Changing a nanobody against a Spirosoma nucleotidyltransferase-like protein

The target was a nucleotidyltransferase-like protein from Spirosoma, possibly a single domain of it: MTDEQFLSEVKRTVLAIDPQAEIWLFGSRARGDSRPDSDWDFLIFTQNDLSGGKRWLFSDEFAELGIETGQAISSIVYPKQSRSKYAVTELYQNVVAEGRQL

The starting nanobody, numbered sequentially along the chain like the target, was: QVQLVESGGGLVQAGGSLRLSCAASGRSISFYVMGWFRQAPGKEREFVAVVFRSGRNTDYAHSVKGRFTISRDNAKNTVYLQMNSLKPEDTAVYYCAVVLVMTETGEYNYWGQGTQVTVSS

A model of the two together, with the target as the first chain:
């Protein structure tokens, strides 16, 4: 499985949950200085309801995809409605500066 | 279900250090982003630190950056918070969390029971 095939699967998985989600790859895989065993780090912005068990949905799907592909996947979900509160954080700013939107 | 148990809290003088541990069970933390939050009396719970699954990507609240270090040992299913140069304003109950959704108060996260840290002047 090529990196582009993998990223297509990530995108498909996320958009099946929320067709309007924004998906950002960041970290060493986005910078181009990754090792073969480096994590794939994603930020996901969604307007979907995250209450109760739904807060696990993205992470559970990524755990399954990681098993299927043999890839180490990390993700954090951000509520889209809270974007302005997080735009000042270093993590958000680094993702926008060095990341790749899928 | 994941169960998170924090330990290592206590009383320490200002300028001192503590190392908090969070033992997880029920699920492997190796699939999840982990973090620490804290709550002082009469205040909302606030973000302290987060660590992605490899341990390489981290983020910190401004108030603790440079003083606190988050780390993880996935083989031991454990998360750590090394707290140096402690100040009285660091006094709080510290909570380990599985960080599913990033918010300032962590209302969507899964929490441990907490461990008390008290920093005397």

All structures and binding changes here came from computer prediction, and none was measured in the lab.

The first mutant, Met102Leu + Tyr108Lys, had lower predicted affinity than its parent, the starting design. Both positions were in the nanobody's third binding loop, CDR3. Met102 had rested against the target's Ile76 and Tyr78 and formed a backbone-to-backbone hydrogen bond with Val77, while Tyr108 had lain against the target's Leu50 and Arg55. The mutant could not be placed reliably, so its contacts were unknown. A lysine beside Arg55 could bring like charges together, but either change might have been responsible.

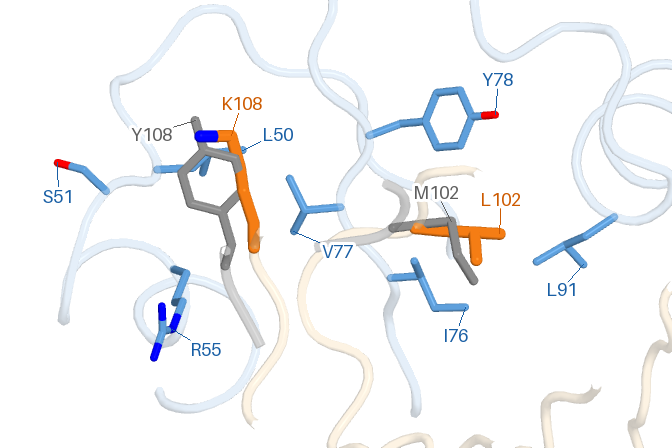
Met102Leu + Tyr108Lys near the target's Leu50, Arg55, Ile76 and Tyr78, with old side chains in gray, new ones in orange and target residues in blue. Here and below, any dashes link polar atoms that lie close in one sampled model; some don't hold up in repeat predictions, and the text doesn't count them.

Phe31Asp + Tyr110Phe left predicted affinity about where it was. In CDR1, Phe31 had leaned on the target's Ala63, whereas the aspartate only grazed Ile73. In CDR3, Tyr110 had sat against the target's Trp56, and the phenylalanine just brushed Trp56 and Arg55. The nanobody's Val99 gained contact with the target's Ile76, and its Tyr108 lost a backbone hydrogen bond to Arg55. Neither original ring seemed indispensable, and the parent was kept.

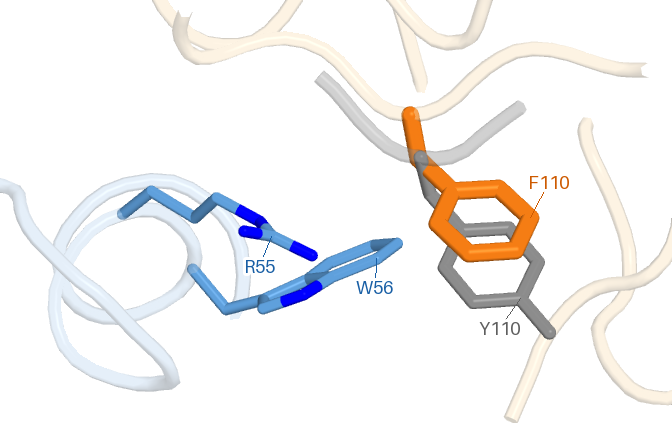
Tyr110Phe beside the target's Arg55 and Trp56.

With Val101Lys + Tyr108Asn, predicted affinity fell. These CDR3 residues had shared the target's Leu50, with Val101 also reaching Val77 and Pro79, and Tyr108 reaching Arg55. No dependable model of the new complex emerged. Putting a charged side chain and a small polar one on this largely nonpolar patch probably left it less well covered, though the two effects could not be separated.

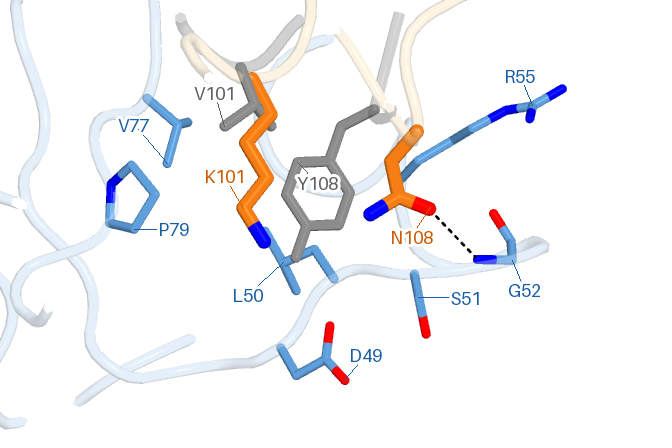
Val101Lys + Tyr108Asn among the target's Leu50, Arg55, Val77 and Pro79.

Predicted affinity was also lower for Arg53Asp + Leu100Val. Arg53, in CDR2, had stretched along the target's Asp39, Ala72, Ile73 and Ser74, hydrogen bonding to the Ile73 backbone. Leu100, in CDR3, had pressed against the target's Arg55 and Trp56 while pairing its backbone with Val77. The mutant's position on the target was uncertain. An aspartate at 53 might have been repelled by Asp39, and a valine at 100 might have been too short to fill the space.

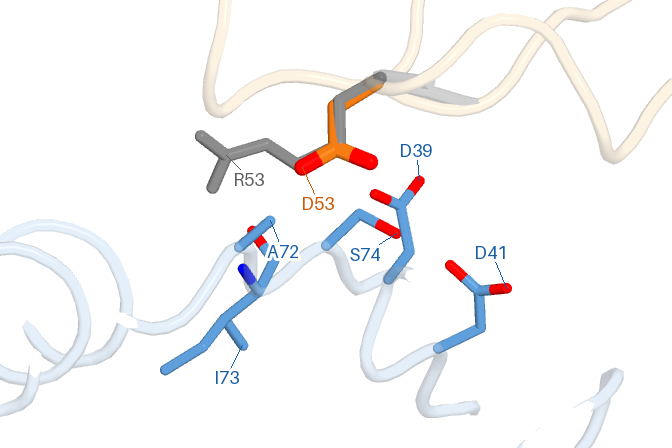
Arg53Asp with the target's Asp39, Asp41, Ala72, Ile73 and Ser74.

The single change Tyr32Lys lowered predicted affinity sharply. In the parent, this CDR1 tyrosine had lain against Trp56 and Ser59 on a target helix. The lysine version had no trustworthy bound structure, but with only one change the loss could be assigned to position 32. The likely reason was shape: a flat aromatic ring offers a broad, rigid surface to a tryptophan, which a thin, flexible, charged chain reproduces poorly.

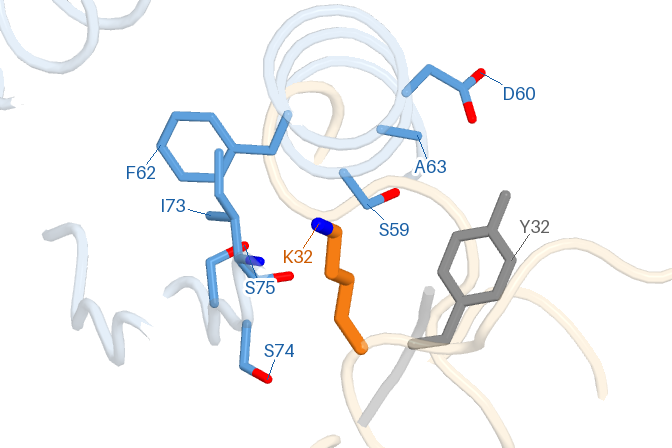
Tyr32Lys, overlaid on the parent's pose, near the target's Ser59, Asp60, Phe62 and Ala63.

Phe52Val + Thr103Ile came out with lower predicted affinity. The CDR2 ring of Phe52 had nestled among the target's Phe26, Asp41, Ser74, Ile76 and Leu91, and Thr103 in CDR3 had touched the target's Pro79 and Tyr86. The prediction did not settle on a binding mode. Valine is hydrophobic but much smaller than phenylalanine, so it may have left that hollow partly empty, although a cost from Ile103 could not be excluded.

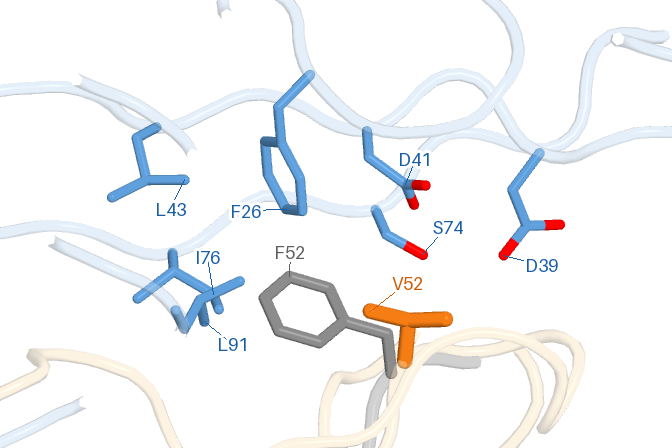
Phe52Val surrounded by the target's Phe26, Asp41, Ser74, Ile76 and Leu91.

For Val50Glu + Thr103Glu, predicted affinity was essentially unchanged. Val50 in CDR2 had only skimmed the target's Ile76, and the glutamate made similarly faint contact with Ile76 and Leu91. Glu103 held no consistent contact, giving up the threonine's packing on the target's Pro79 and Tyr86 and its backbone hydrogen bond to Tyr86. Both positions appeared peripheral enough to accept a charge. The starting design remained the parent.

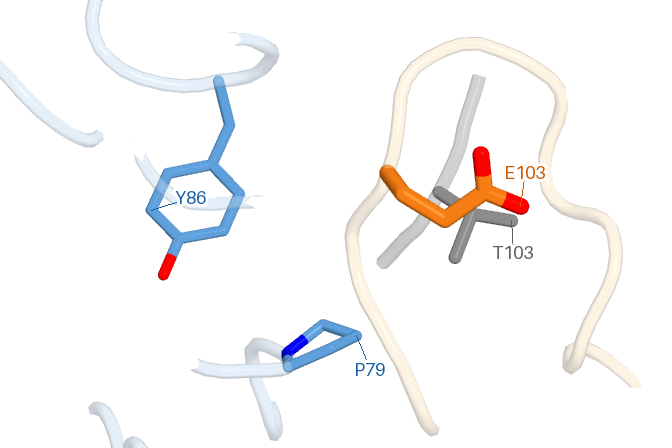
Thr103Glu next to the target's Pro79 and Tyr86.

Val98Met + Met102Val, both in CDR3, reduced predicted affinity. Val98 had been part of the cluster around the target's Trp56, and Met102 had covered Ile76 and Tyr78 on a target strand. The modelled complex was too uncertain to show new contacts. Both changes kept the nonpolar character, so fit was the more plausible problem: methionine may have crowded Trp56, or valine may have fallen short of Ile76.

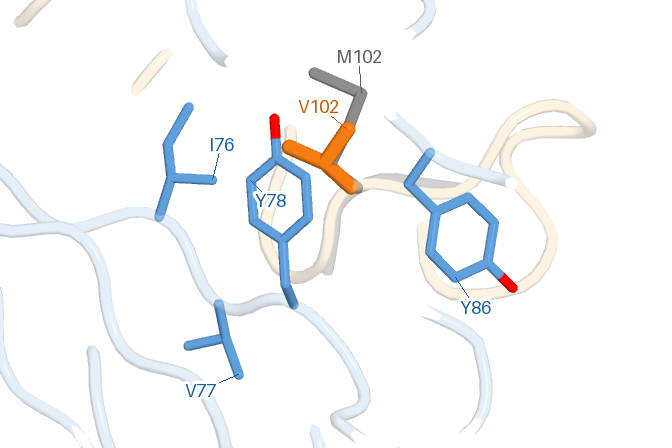
Met102Val alongside the target's Ile76, Val77, Tyr78 and Tyr86.

Arg53Ile + Leu100Ile raised predicted affinity, and this mutant became the parent. Ile53 kept the arginine's packing against the target's Ala72, Ile73 and Ser74, along with the backbone hydrogen bond to Ser74, but lost the packing on Asp39 and the hydrogen bond to Ile73. Ile100 made the same contacts as the leucine, with the target's Arg55, Trp56 and Val77. Evidently the positive charge at 53 was dispensable. Isoleucine is compact and favors an extended backbone, which could have suited both positions beside a target strand, but neither change was tested alone.

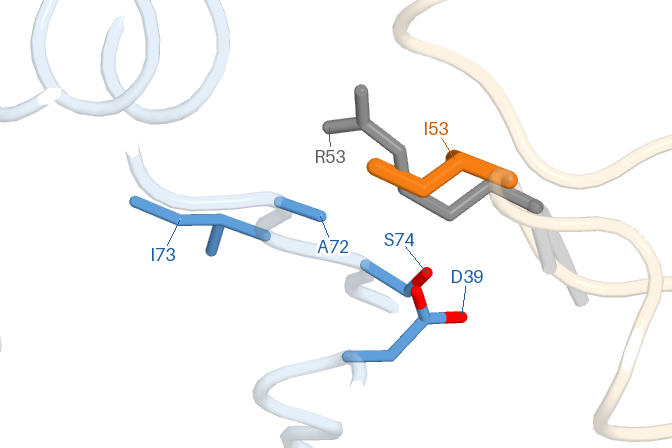
Arg53Ile by the target's Asp39, Ala72, Ile73 and Ser74.

Against this new parent, Tyr32Lys + Phe52Tyr had much lower predicted affinity. Tyr32 had by then added a hydrogen bond with the target's Asp60 to its contacts with Trp56 and Ser59, and Phe52 still sat among the target's Phe26, Ser74, Ile76 and Leu91. The mutant gave no convincing arrangement on the target. Since Tyr32Lys had already caused a large drop alone, the result said little about whether position 52 could take an extra hydroxyl.

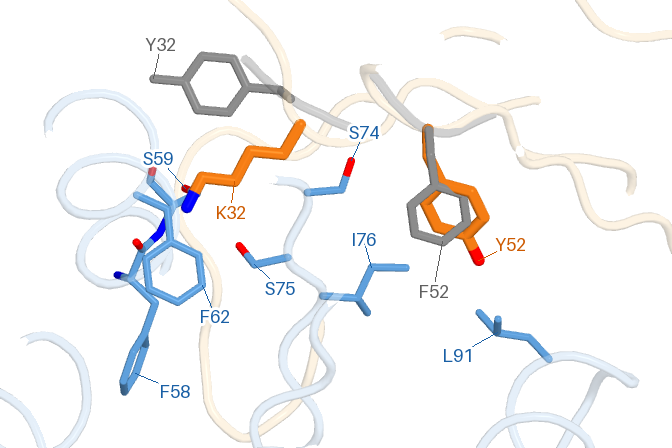
Phe52Tyr and Tyr32Lys, overlaid on the parent's pose, with the target's Ser59, Ser74, Ile76 and Leu91.

Predicted affinity dropped steeply with Phe31Lys + Asn57Arg. Phe31 had been touching Ala63 and Ile67 on the target helix, and Asn57 in CDR2 had hydrogen bonded to the target's Asp41. Where the new side chains went could not be established. Arginine might look like a natural partner for Asp41, but it is far longer than asparagine and may not have fitted. The earlier tolerance of aspartate at 31 pointed toward Arg57 or the added positive charge, without settling the matter.

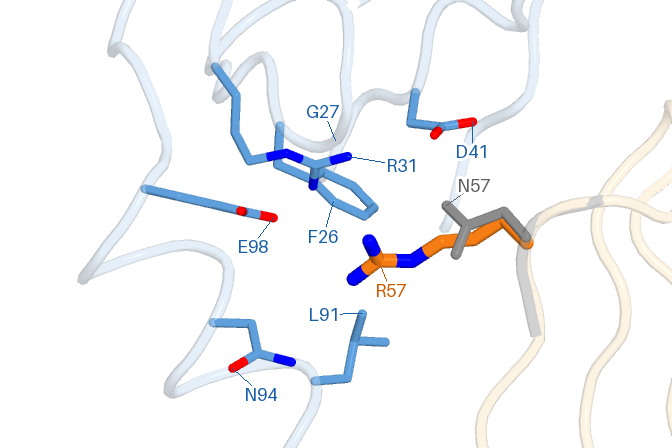
Asn57Arg near the target's Phe26, Arg31, Asp41 and Leu91.

Met102Leu + Glu104Arg gave higher predicted affinity and was carried forward. Leu102 stayed against the target's Ile76 and made a backbone hydrogen bond to Tyr78, while the methionine's packing on Tyr78 and backbone pairing with Val77 disappeared. Glu104, also in CDR3, had touched the target's Val88, but the arginine found no lasting partner. Elsewhere, the nanobody's Val33 gained contact with the target's Ser74, and its Asn109 gained a backbone hydrogen bond to Arg55. The nanobody's Ile53, Asp59 and Val101 lost contact with Ala72, Leu91 and Leu50, respectively.

These trades did not clearly explain the gain. They did show that leucine could be accommodated at 102, which made Tyr108Lys the likelier culprit in the first mutant, albeit on a different parent.

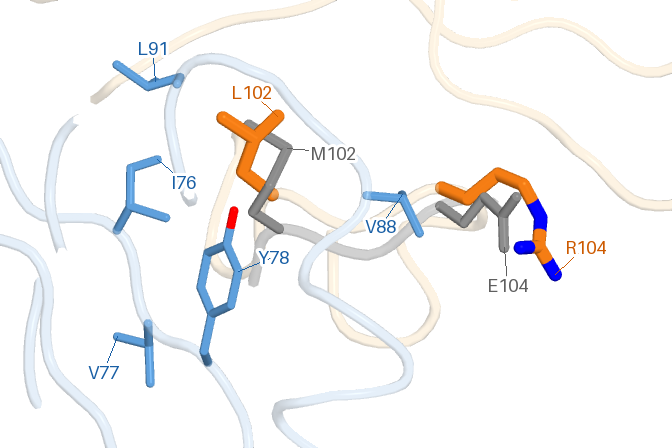
Met102Leu + Glu104Arg with the target's Ile76, Val77, Tyr78, Val88 and Leu91.

Tyr110Arg, made alone on the updated parent, lowered predicted affinity. The arginine still lay against the target's Trp56, as the tyrosine had, but it placed a positive charge close to the target's Arg55. The nanobody's Asn109 lost its backbone hydrogen bond to Arg55, and its Arg56 lost a hydrogen bond to the backbone of the target's Asp37. Charge repulsion probably outweighed any benefit of laying an arginine on a tryptophan.

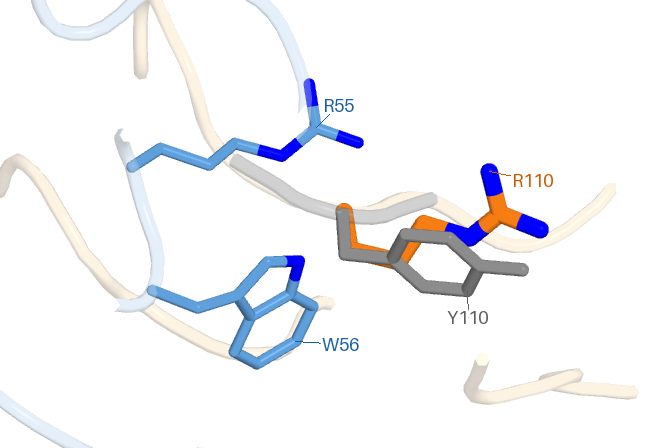
Tyr110Arg beside the target's Arg55 and Trp56.

A large fall in predicted affinity followed Val33Asp + Ile100Leu. Val33 in CDR1 had rested on the target's Ser74 and Ile76, and Ile100 had held the contacts with Arg55, Trp56 and Val77. No reliable complex was obtained. Leucine at 100 merely restored the starting residue, which had made those same contacts, so suspicion fell mainly on Asp33. Burying a carboxylate against Ile76 would strip away its water and offer little in return.

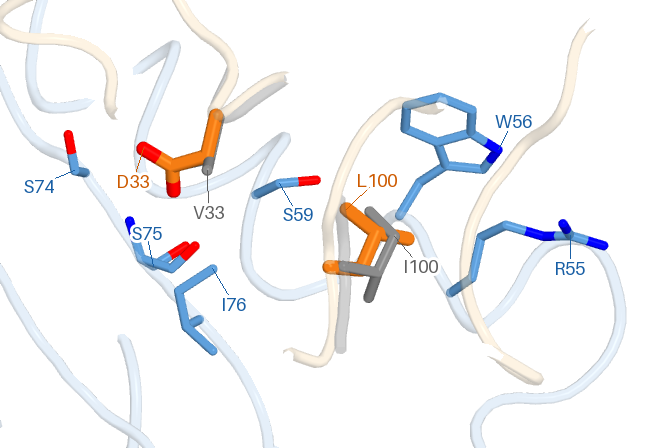
Ile100Leu and Val33Asp, overlaid on the parent's pose, near the target's Arg55, Trp56, Ser74 and Ile76.

Tyr32Pro + Tyr108Glu had far lower predicted affinity than the parent. It removed the ring that met the target's Trp56, Ser59 and Asp60, together with the ring lying over the target's Leu50 and Ser51. The resulting model was too doubtful to interpret. Proline could replace neither the aromatic surface nor the hydroxyl of Tyr32, and it may have bent CDR1. Glutamate probably covered Leu50 poorly, though like the other replacements at 108 it was never tried alone.

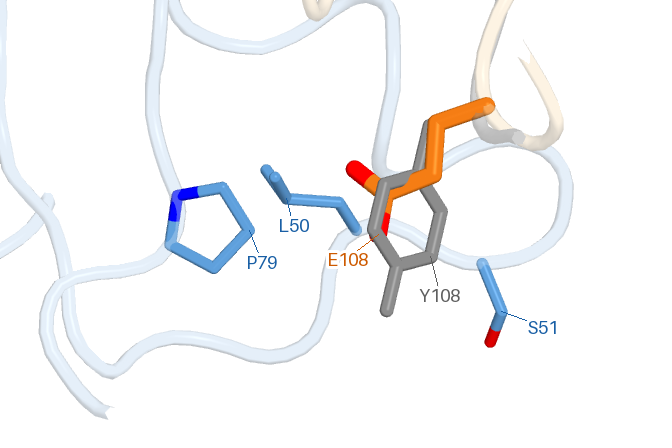
Tyr108Glu, overlaid on the parent's pose, near the target's Leu50, Ser51 and Pro79.

With Tyr110Val, predicted affinity rose, and the change was kept. Valine maintained the tyrosine's contact with the target's Trp56, and the nanobody's Ile53 regained contact with Ala72. As the only change, it earned the credit, although the contacts offered little explanation. Phenylalanine here had made no clear difference in a double mutant, and arginine had been unfavorable. One reading was that a small, uncharged side chain let the nanobody settle beside Trp56 more comfortably than a bulky one.

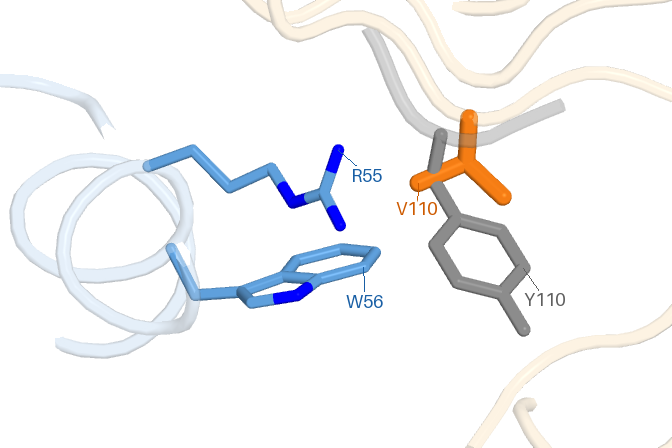
Tyr110Val beside the target's Arg55 and Trp56.

That mutant was the best design overall, carrying Arg53Ile + Leu100Ile + Met102Leu + Glu104Arg + Tyr110Val. Its predicted affinity was much higher than that of the starting nanobody, although confidence in the modelled interface was only moderate.

Its sequence was: QVQLVESGGGLVQAGGSLRLSCAASGRSISFYVMGWFRQAPGKEREFVAVVFISGRNTDYAHSVKGRFTISRDNAKNTVYLQMNSLKPEDTAVYYCAVVIVLTRTGEYNVWGQGTQVTVSS

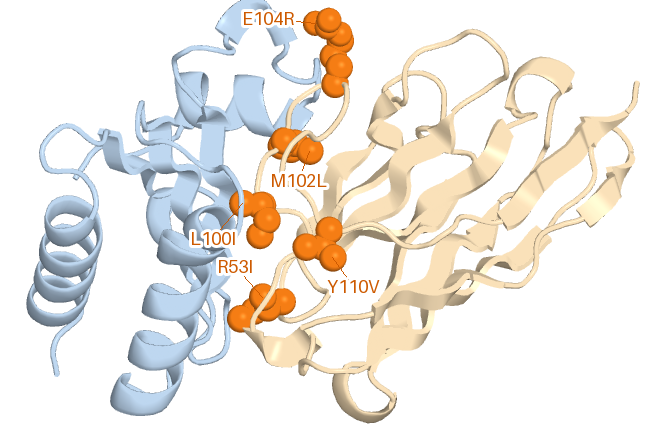
The whole final complex, with the target in pale blue, the nanobody in pale orange and side chains that differ from the start as orange spheres.

The predictions favored a binder that covered two mostly nonpolar areas of this target. Around the target's Trp56, they favored tyrosine at nanobody position 32, which also reached Asp60, and compact hydrophobic residues at 98, 100 and 110. Along the target's Ala72 to Val77, they favored valine at 33, phenylalanine at 52, isoleucine at 53 and leucine at 102, with the backbones of 53 and 100 hydrogen bonding to the strand. The best design also retained Tyr108 over the target's Leu50, Asn57 bonded to Asp41, and Arg27 in a salt bridge with Asp60, while positions 50, 103 and 104 appeared able to carry a charge.

The clearest things to avoid, in these predictions, were lysine in place of Tyr32 and a positive charge at 110 beside the target's Arg55. Paired changes also argued, less firmly, against aspartate at 33 or 53, a small residue at 52, arginine at 57, and charged or small polar residues at 101 and 108.